User: The target is a bacterial acyl carrier protein: MSDQEILDKLRTILHDTFEIEVTRVTPEAQLFADLDLDSIDAVDLAIQLQKLTGKRIQPQDFKDIRSVADVISAVHRLMAV

The starting antibody Fv, numbered sequentially along each chain, is: VH: QVQLQESGPGLVKPSETLSLTCTVSGFSFGVLRAHWVRQAPGKGLEWLGVIKKNSTTSYNTPFTSRLTISVDTSKNQFSLKLSSVTAADTAVYYCARRDKKNNEHWGQGTLVTVSS VL: EIVLTQSPDFQSVTPKEKVTITCRASQSVSNYLHWYQQKPDQSPKLLIKHASTLMSGIPSRFSGSGSGTDFTLTINSLEAEDAATYYCQQTYDEPRTFGQGTKLEIK

A model of the two together, with the target as the first chain:
């Protein structure tokens, strides 16, 4: 999947699961500071990412994720395996 | 399952503050977000704003100076205050939200009349 | 702000006929356009999300199409209980906005 395809999938997930308008989801957007997610939302997001990638997500995959771009990079890394 | 109920006074005097509460009941764990929408008699729907369980808010542009939306997570309640009301603020006020399965839940609405 | 313009504002329709309602957005909303039905003295009810996805429990005579700026709600073989006001809504950009509504009456 391209970066744009991953971003589009993330926009759908964030919109449908967390009611975030699509234009608020940019690569630079911070998940907690800009998109107003909390730790419970982060767990729900991880579940959606497992569905998207078909891969099990480890705690260390989430440890350094702060922005949408970080999520895109993590999805790339999971899909490459 | 999930139910929303708006409550508050039905009559508010001009220049005063309209104050409403939306109470959420039923299964709704982990999702305490509410949108407020209003509808003037015989008119269309107007989105007012949203609050998320972390108290972050977004308001429709015409209302940014007059509207305050708040949440009390211990009571599963969302509140709306609209200051400096005029007759133009007479409307049915709804609270609404989508659950994680994208089902929508709306309250029945409450009519607020702004009159002397 | 994204303005949604519905057409027509009002339509009187014979039962069993096909009804088409349009919604035009002032700029692209991709597929983040939703259709609501509101009967008198009731709260709005979501019929179709994401332009074309029929919500659970909604009769199959309802369908939606379109993407970008031009969207259509279709009711194939109108029923008497379909007399209502219909609204489109976009959730692509803040603020969320509704169309002005289309009132359907049964002849």
């Amino acid at each position: 999947m391209s970066d744009q395809e991953i971003l589009d999938k993330l926009r759908t997930i964030l919109h449908d699961t967390f009611e975030i308008e699509v234009t608020r989801v940019t690569p630079e957007a911070q998940l907690f500071a800009d998109l107003d997610l909390d730790s419970i939302d982060a767990v729900d997001l991880a579940i959606q990412l497992q569905k998207l990638t078909g891969k099990r997500i480890q705690p260390q995959d989430f440890k350094d994720i702060r922005s949408v771009a970080d999520v895109i990079s993590a999805v790339h890394r999971l899909m490459a395996v | 399952q999930v139910q929303l109920q708006e409550s508050g006074p039905g009559l508010v005097k001009p220049s005063e503050t309209l104050s409403l509460t939306c109470t959420v009941s039923g299964f709704s764990f982990g999702v305490l977000r509410a949108h407020w929408v209003r509808q003037a008699p015989g008119k269309g729907l107007e989105w007012l704003g949203v609050i998320k369980k972390n108290s972050t808010t977004s308001y429709n542009t015409p209302f940014t100076s007059r509207l305050t939306i708040s949440v009390d997570t211990s009571k599963n309640q969302f509140s709306l205050k609209l200051s400096s009301v005029t007759a133009a603020d007479t409307a049915v006020y709804y609270c609404a939200r989508r659950d994680k399965k994208n089902n929508e839940h709306w309250g029945q609405g409450t009519l607020v009349t702004v009159s002397s | 702000e994204i303005v949604l313009t519905q057409s027509p504002d009002f339509q009187s329709v014979t039962p069993k006929e096909k009804v088409t309602i349009t919604c035009r957005a002032s700029q692209s909303v991709s597929n983040y356009l939703h259709w609501y039905q509101q009967k008198p003295d009731q709260s709005p009810k979501l019929l179709i999300k994401h332009a074309s996805t029929l919500m659970s429990g909604i009769p199959s005579r309802f369908s939606g199409s379109g993407s970008g700026t031009d969207f259509t709600l279709t009711i194939n073989s109108l029923e008497a209980e379909d007399a209502a006001t219909y609204y489109c809504q976009q959730t692509y950009d803040e603020p969320r906005t509704f169309g002005q509504g289309t009132k359907l009456e049964i002849k």

All structures and effects here come from computation, with none measured in an experiment.

What does light E94S do in the first trial?

Model: Computed binding goes up. In CDR-L3, light Glu94 forms a salt bridge with target Arg24 but also lies against the negatively charged target Glu21. Serine gives up the bridge and still touches Glu21, so relief from repulsion probably outweighs the loss. This variant becomes the template, the best design so far, on which further mutations are made.

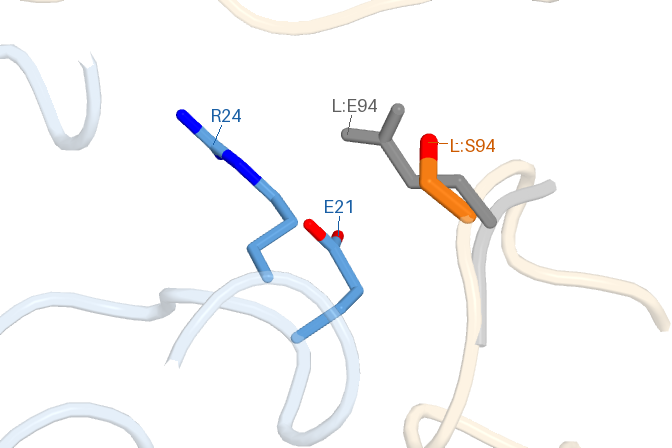
Light E94S beside target Glu21 and Arg24, with the old side chain gray, the new one orange and target residues blue. Throughout, dashed lines are the polar contacts of just the one model drawn; the description keeps to bonds found in a majority of the models.

User: What about heavy K52R?

Model: Computed binding stays about level. In CDR-H2, heavy Lys52 hydrogen-bonds to the backbone of target Asp36 and pairs with target Asp41. Arginine instead reaches the backbone of target Phe18 and Glu19, near the positive target Arg24. The exchange appears even, and lysine stays.

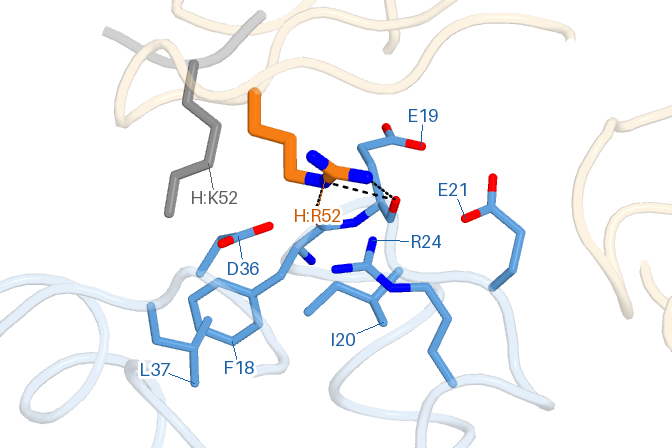
Heavy K52R with target Phe18, Glu19, Arg24 and Asp36.

User: How does light S94H fare?

Model: It leaves computed binding essentially unchanged. Histidine keeps serine's contact with target Glu21 and adds a hydrogen bond to it. Losses elsewhere, including a backbone bond from light Tyr92 to target Thr23, may offset that. The template keeps serine.

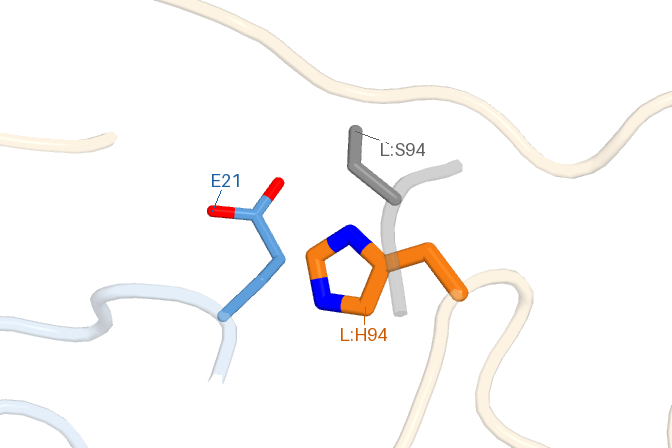
Light S94H next to target Glu21.

User: And light Y92N?

Model: Computed binding goes down, so tyrosine stays. Both residues make backbone hydrogen bonds from CDR-L3 to target Val22 and Thr23, but only tyrosine also packs against them. Losing that ring probably accounts for the drop, along with a lost hydrogen bond between light Asp93 and target Thr23.

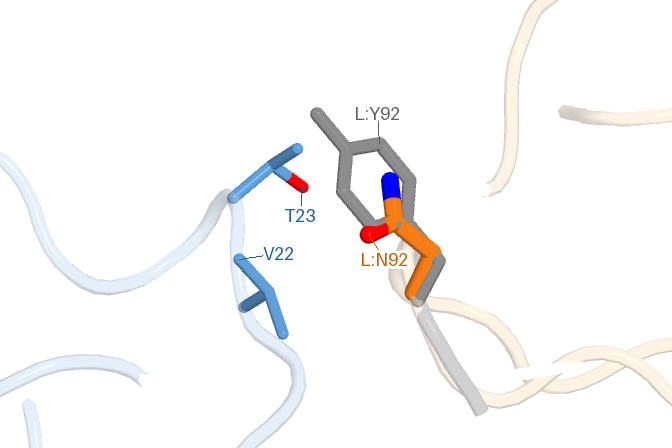
Light Y92N with target Val22 and Thr23.

User: What happens with light Y32F?

Model: Computed binding holds steady. Light Tyr32, in CDR-L1, rests against target His15 and Val22 and hydrogen-bonds to target Thr12. Phenylalanine loses the bond but preserves the packing, suggesting that the hydroxyl adds little. The template is unchanged.

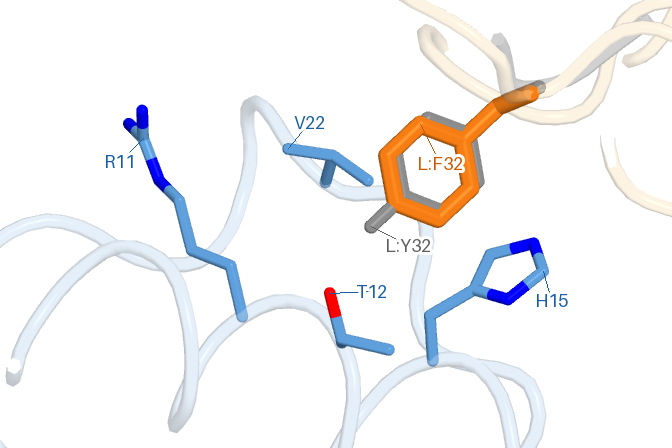
Light Y32F among target Arg11, Thr12, His15 and Val22.

User: What does the trial of light T91Y show?

Model: Computed binding goes down sharply. Light Thr91, in CDR-L3, touches target His15 and hydrogen-bonds to it. Tyrosine contacts target His15 and Val22 without that bond, and light Tyr32 loses its bond to target Thr12. The ring is probably too bulky here, and threonine is retained.

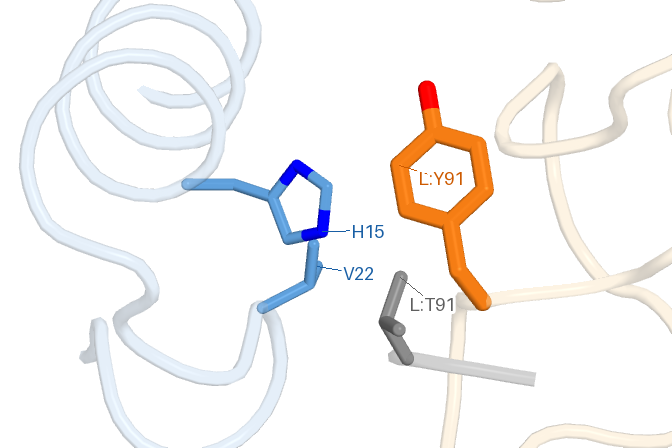
Light T91Y beside target His15 and Val22.

User: How about light Y32E?

Model: This sends computed binding far down, so tyrosine remains. The variant cannot be placed reliably on the target, leaving its contacts unknown. Plausibly, glutamate cannot replace a ring against target His15 and Val22, and its charge suits this acidic protein poorly.

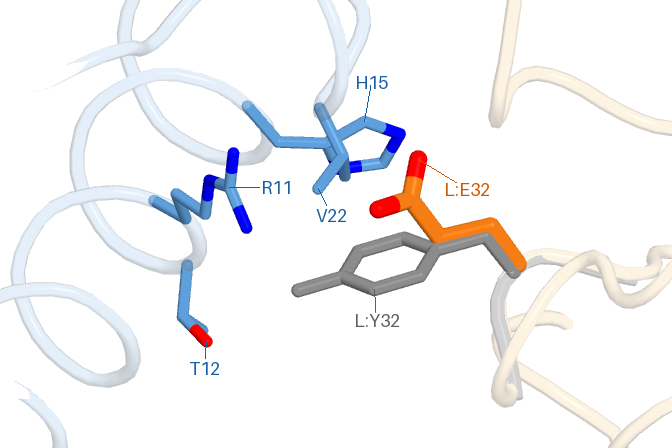
Light Y32E laid onto the template's pose, with target Arg11, Thr12, His15 and Val22.

User: What is the effect of light S94R?

Model: Computed binding goes up, making this the new template. Where serine only touches target Glu21, arginine adds a salt bridge. It also packs against target Arg24 despite their shared charge. Together with the glutamate result, this suggests that complementing target Glu21 matters more here than complementing Arg24.

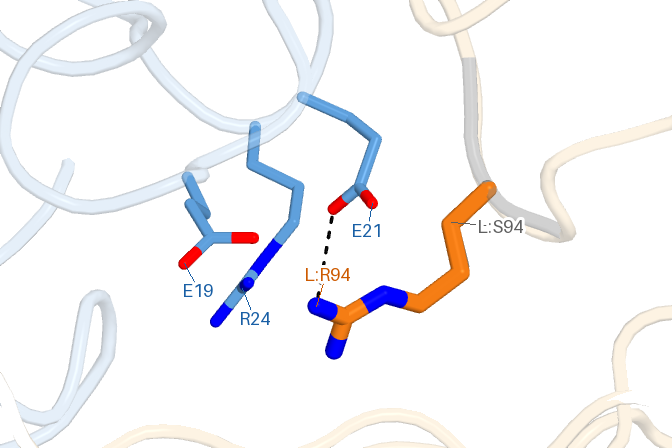
Light S94R with target Glu19, Glu21 and Arg24.

User: And heavy N54R?

Model: There is no real change in computed binding. Heavy Asn54, in CDR-H2, only grazes target Asp36 and Asp38. Arginine forms a salt bridge with Asp38, but heavy Lys52 lets go of target Asp36, which may cancel the gain. Asparagine stays.

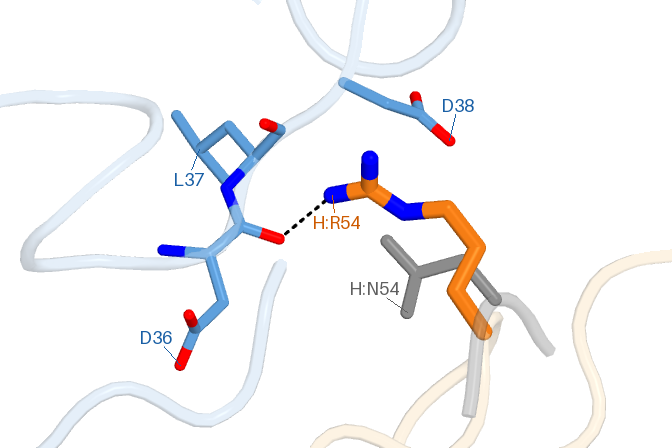
Heavy N54R near target Asp36, Leu37 and Asp38.

User: What does heavy N54H do at the same position?

Model: Computed binding again stays level. Histidine merely brushes target Asp38 and Ile40, apparently replacing one marginal contact with another. The mutation is not carried forward.

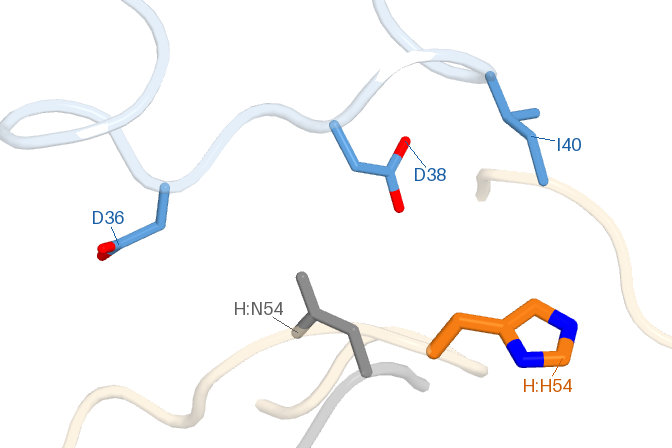
Heavy N54H near target Asp36, Asp38 and Ile40.

User: How does heavy K52H compare with the template?

Model: Computed binding is about the same. Like lysine, histidine lies against target Asp36, though without the backbone bond, and it replaces the salt bridge to target Asp41 with a hydrogen bond. The position seems to tolerate several hydrogen-bond donors, and lysine remains.

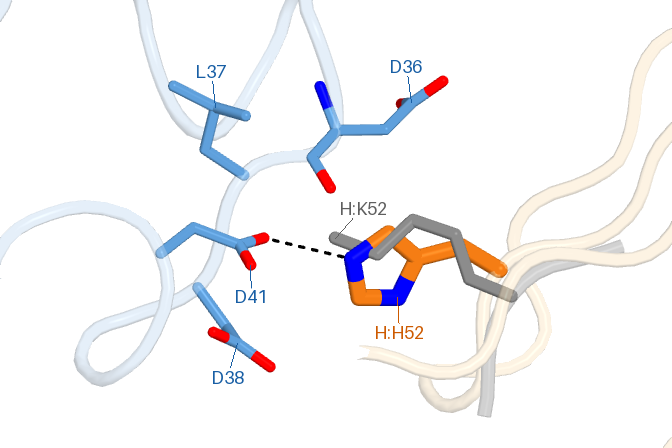
Heavy K52H with target Asp36, Leu37, Asp38 and Asp41.

User: What about light R94D?

Model: With this mutation, computed binding goes down. Aspartate loses arginine's salt bridge and packing and puts a negative charge near target Glu21, and the antibody shifts on the target. That fits the charge preference inferred earlier, and the template keeps arginine.

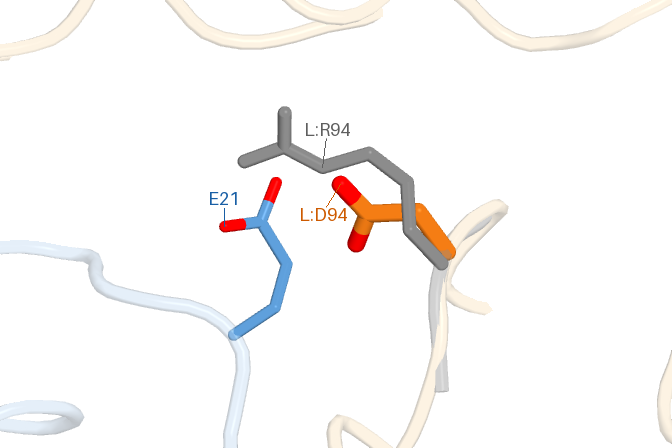
Light R94D beside target Glu21, with the old binder laid onto the new pose.

User: How does light R96Y turn out?

Model: Computed binding goes down by a large margin. Light Arg96, in CDR-L3, forms a salt bridge with target Glu21 and hydrogen-bonds to the backbone of target Glu19. Tyrosine still touches and hydrogen-bonds to Glu21 but makes neither of those links, and light Tyr92 loses its backbone bonds to the target. Arginine likely anchors this loop, and it stays.

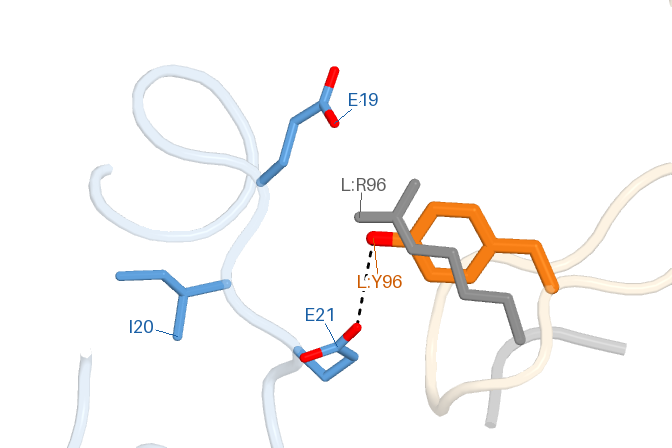
Light R96Y with target Glu19, Ile20 and Glu21.

User: And heavy F29M?

Model: Computed binding hardly moves. Neither residue at this CDR-H1 position makes a consistent contact with the target, which fits a neutral exchange of hydrophobic side chains. The template keeps phenylalanine.

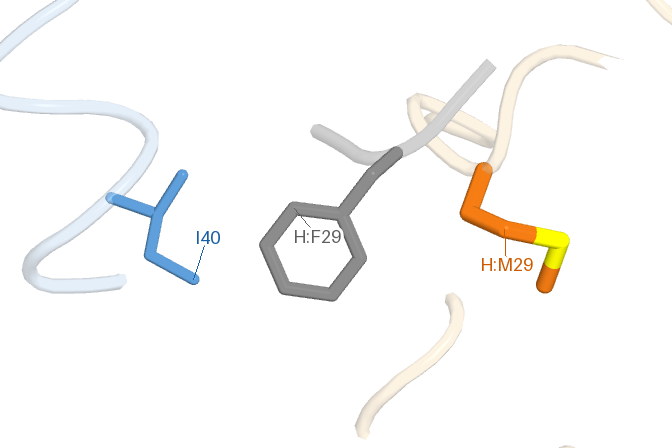
Heavy F29M shown with target Ile40.

User: What comes of light D93S?

Model: It brings computed binding down. Light Asp93, in CDR-L3, sits against target Thr23 and hydrogen-bonds to it, whereas the shorter serine scarcely reaches target Thr23 or Glu21. An acidic residue can apparently help even on an acidic target when it has a specific partner. Aspartate is kept.

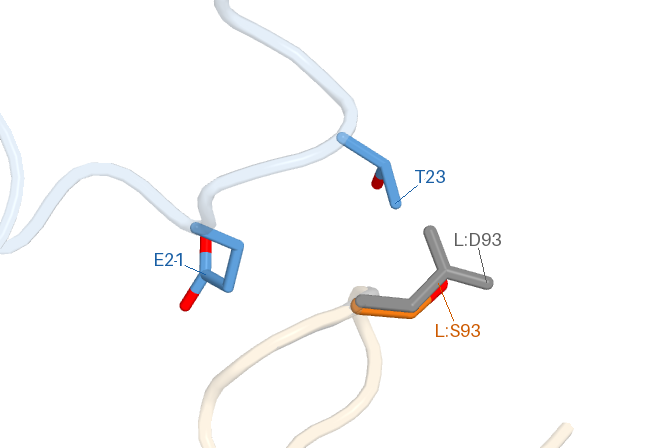
Light D93S beside target Glu21 and Thr23.

User: What does heavy R33G do?

Model: Computed binding goes up, and the mutation joins the template. Heavy Arg33, in CDR-H1, packs against target Phe18 and Glu19, bonds to the Phe18 backbone and pairs with target Asp41. Glycine only skims target Glu19, so its own contacts do not explain the gain.

The antibody also shifts. Heavy Leu32 now meets target Thr17, heavy Val50 meets target Glu19, and heavy Lys52 leaves target Asp36 and Asp41 for Glu19. Removing the long side chain may let the heavy chain settle more favorably.

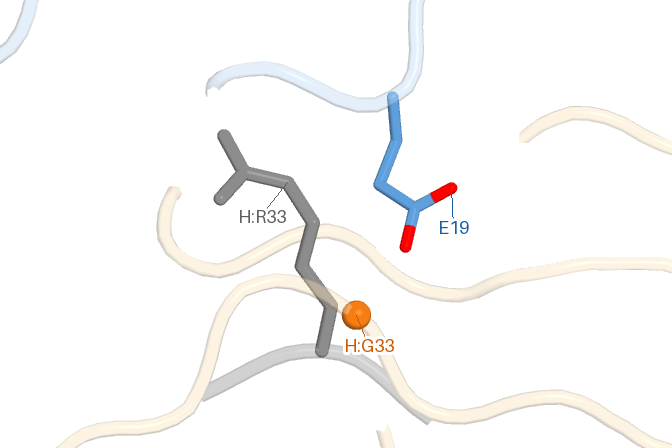
Heavy R33G near target Glu19, with the old binder laid onto the new pose.

User: Which design ranks best overall?

Model: The one carrying heavy R33G/light E94R, whose computed binding is far above that of the start. Its sequence is: VH: QVQLQESGPGLVKPSETLSLTCTVSGFSFGVLGAHWVRQAPGKGLEWLGVIKKNSTTSYNTPFTSRLTISVDTSKNQFSLKLSSVTAADTAVYYCARRDKKNNEHWGQGTLVTVSS VL: EIVLTQSPDFQSVTPKEKVTITCRASQSVSNYLHWYQQKPDQSPKLLIKHASTLMSGIPSRFSGSGSGTDFTLTINSLEAEDAATYYCQQTYDRPRTFGQGTKLEIK

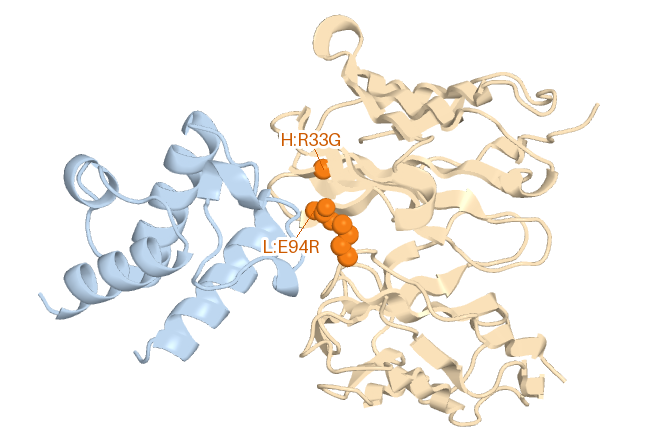
The whole final complex, with the target pale blue, the binder pale orange and side chains that differ from the start as orange spheres.

User: What does this target want from a binder?

Model: The predictions favor positive charge facing the target loop that carries Glu19 and Glu21. In the best design, light Arg94 pairs with target Glu21, and light Arg96 pairs with both glutamates. They also favor an aromatic ring at light 32 and a small polar threonine at light 91 against target His15, with light Tyr92 packing against target Val22 and Thr23 and light Asp93 hydrogen-bonding to Thr23.

On the heavy chain, glycine is favored over arginine at 33. In the resulting pose, heavy His35 and Arg98 engage target Glu19, and heavy Lys53 pairs with target Asp41 and Asp44, though no trial tests those residues. Heavy 29, 52 and 54 tolerate the mutations tried, all of them before that shift.

The predictions argue against acidic residues at light 32 or 94, a bulky ring at light 91, and giving up the ring at light 92, the hydrogen bond at light 93 or the charge at light 96. Extra positive charge is not enough by itself, as heavy N54R suggests: it seems to help when it finds a partner without disturbing its neighbors.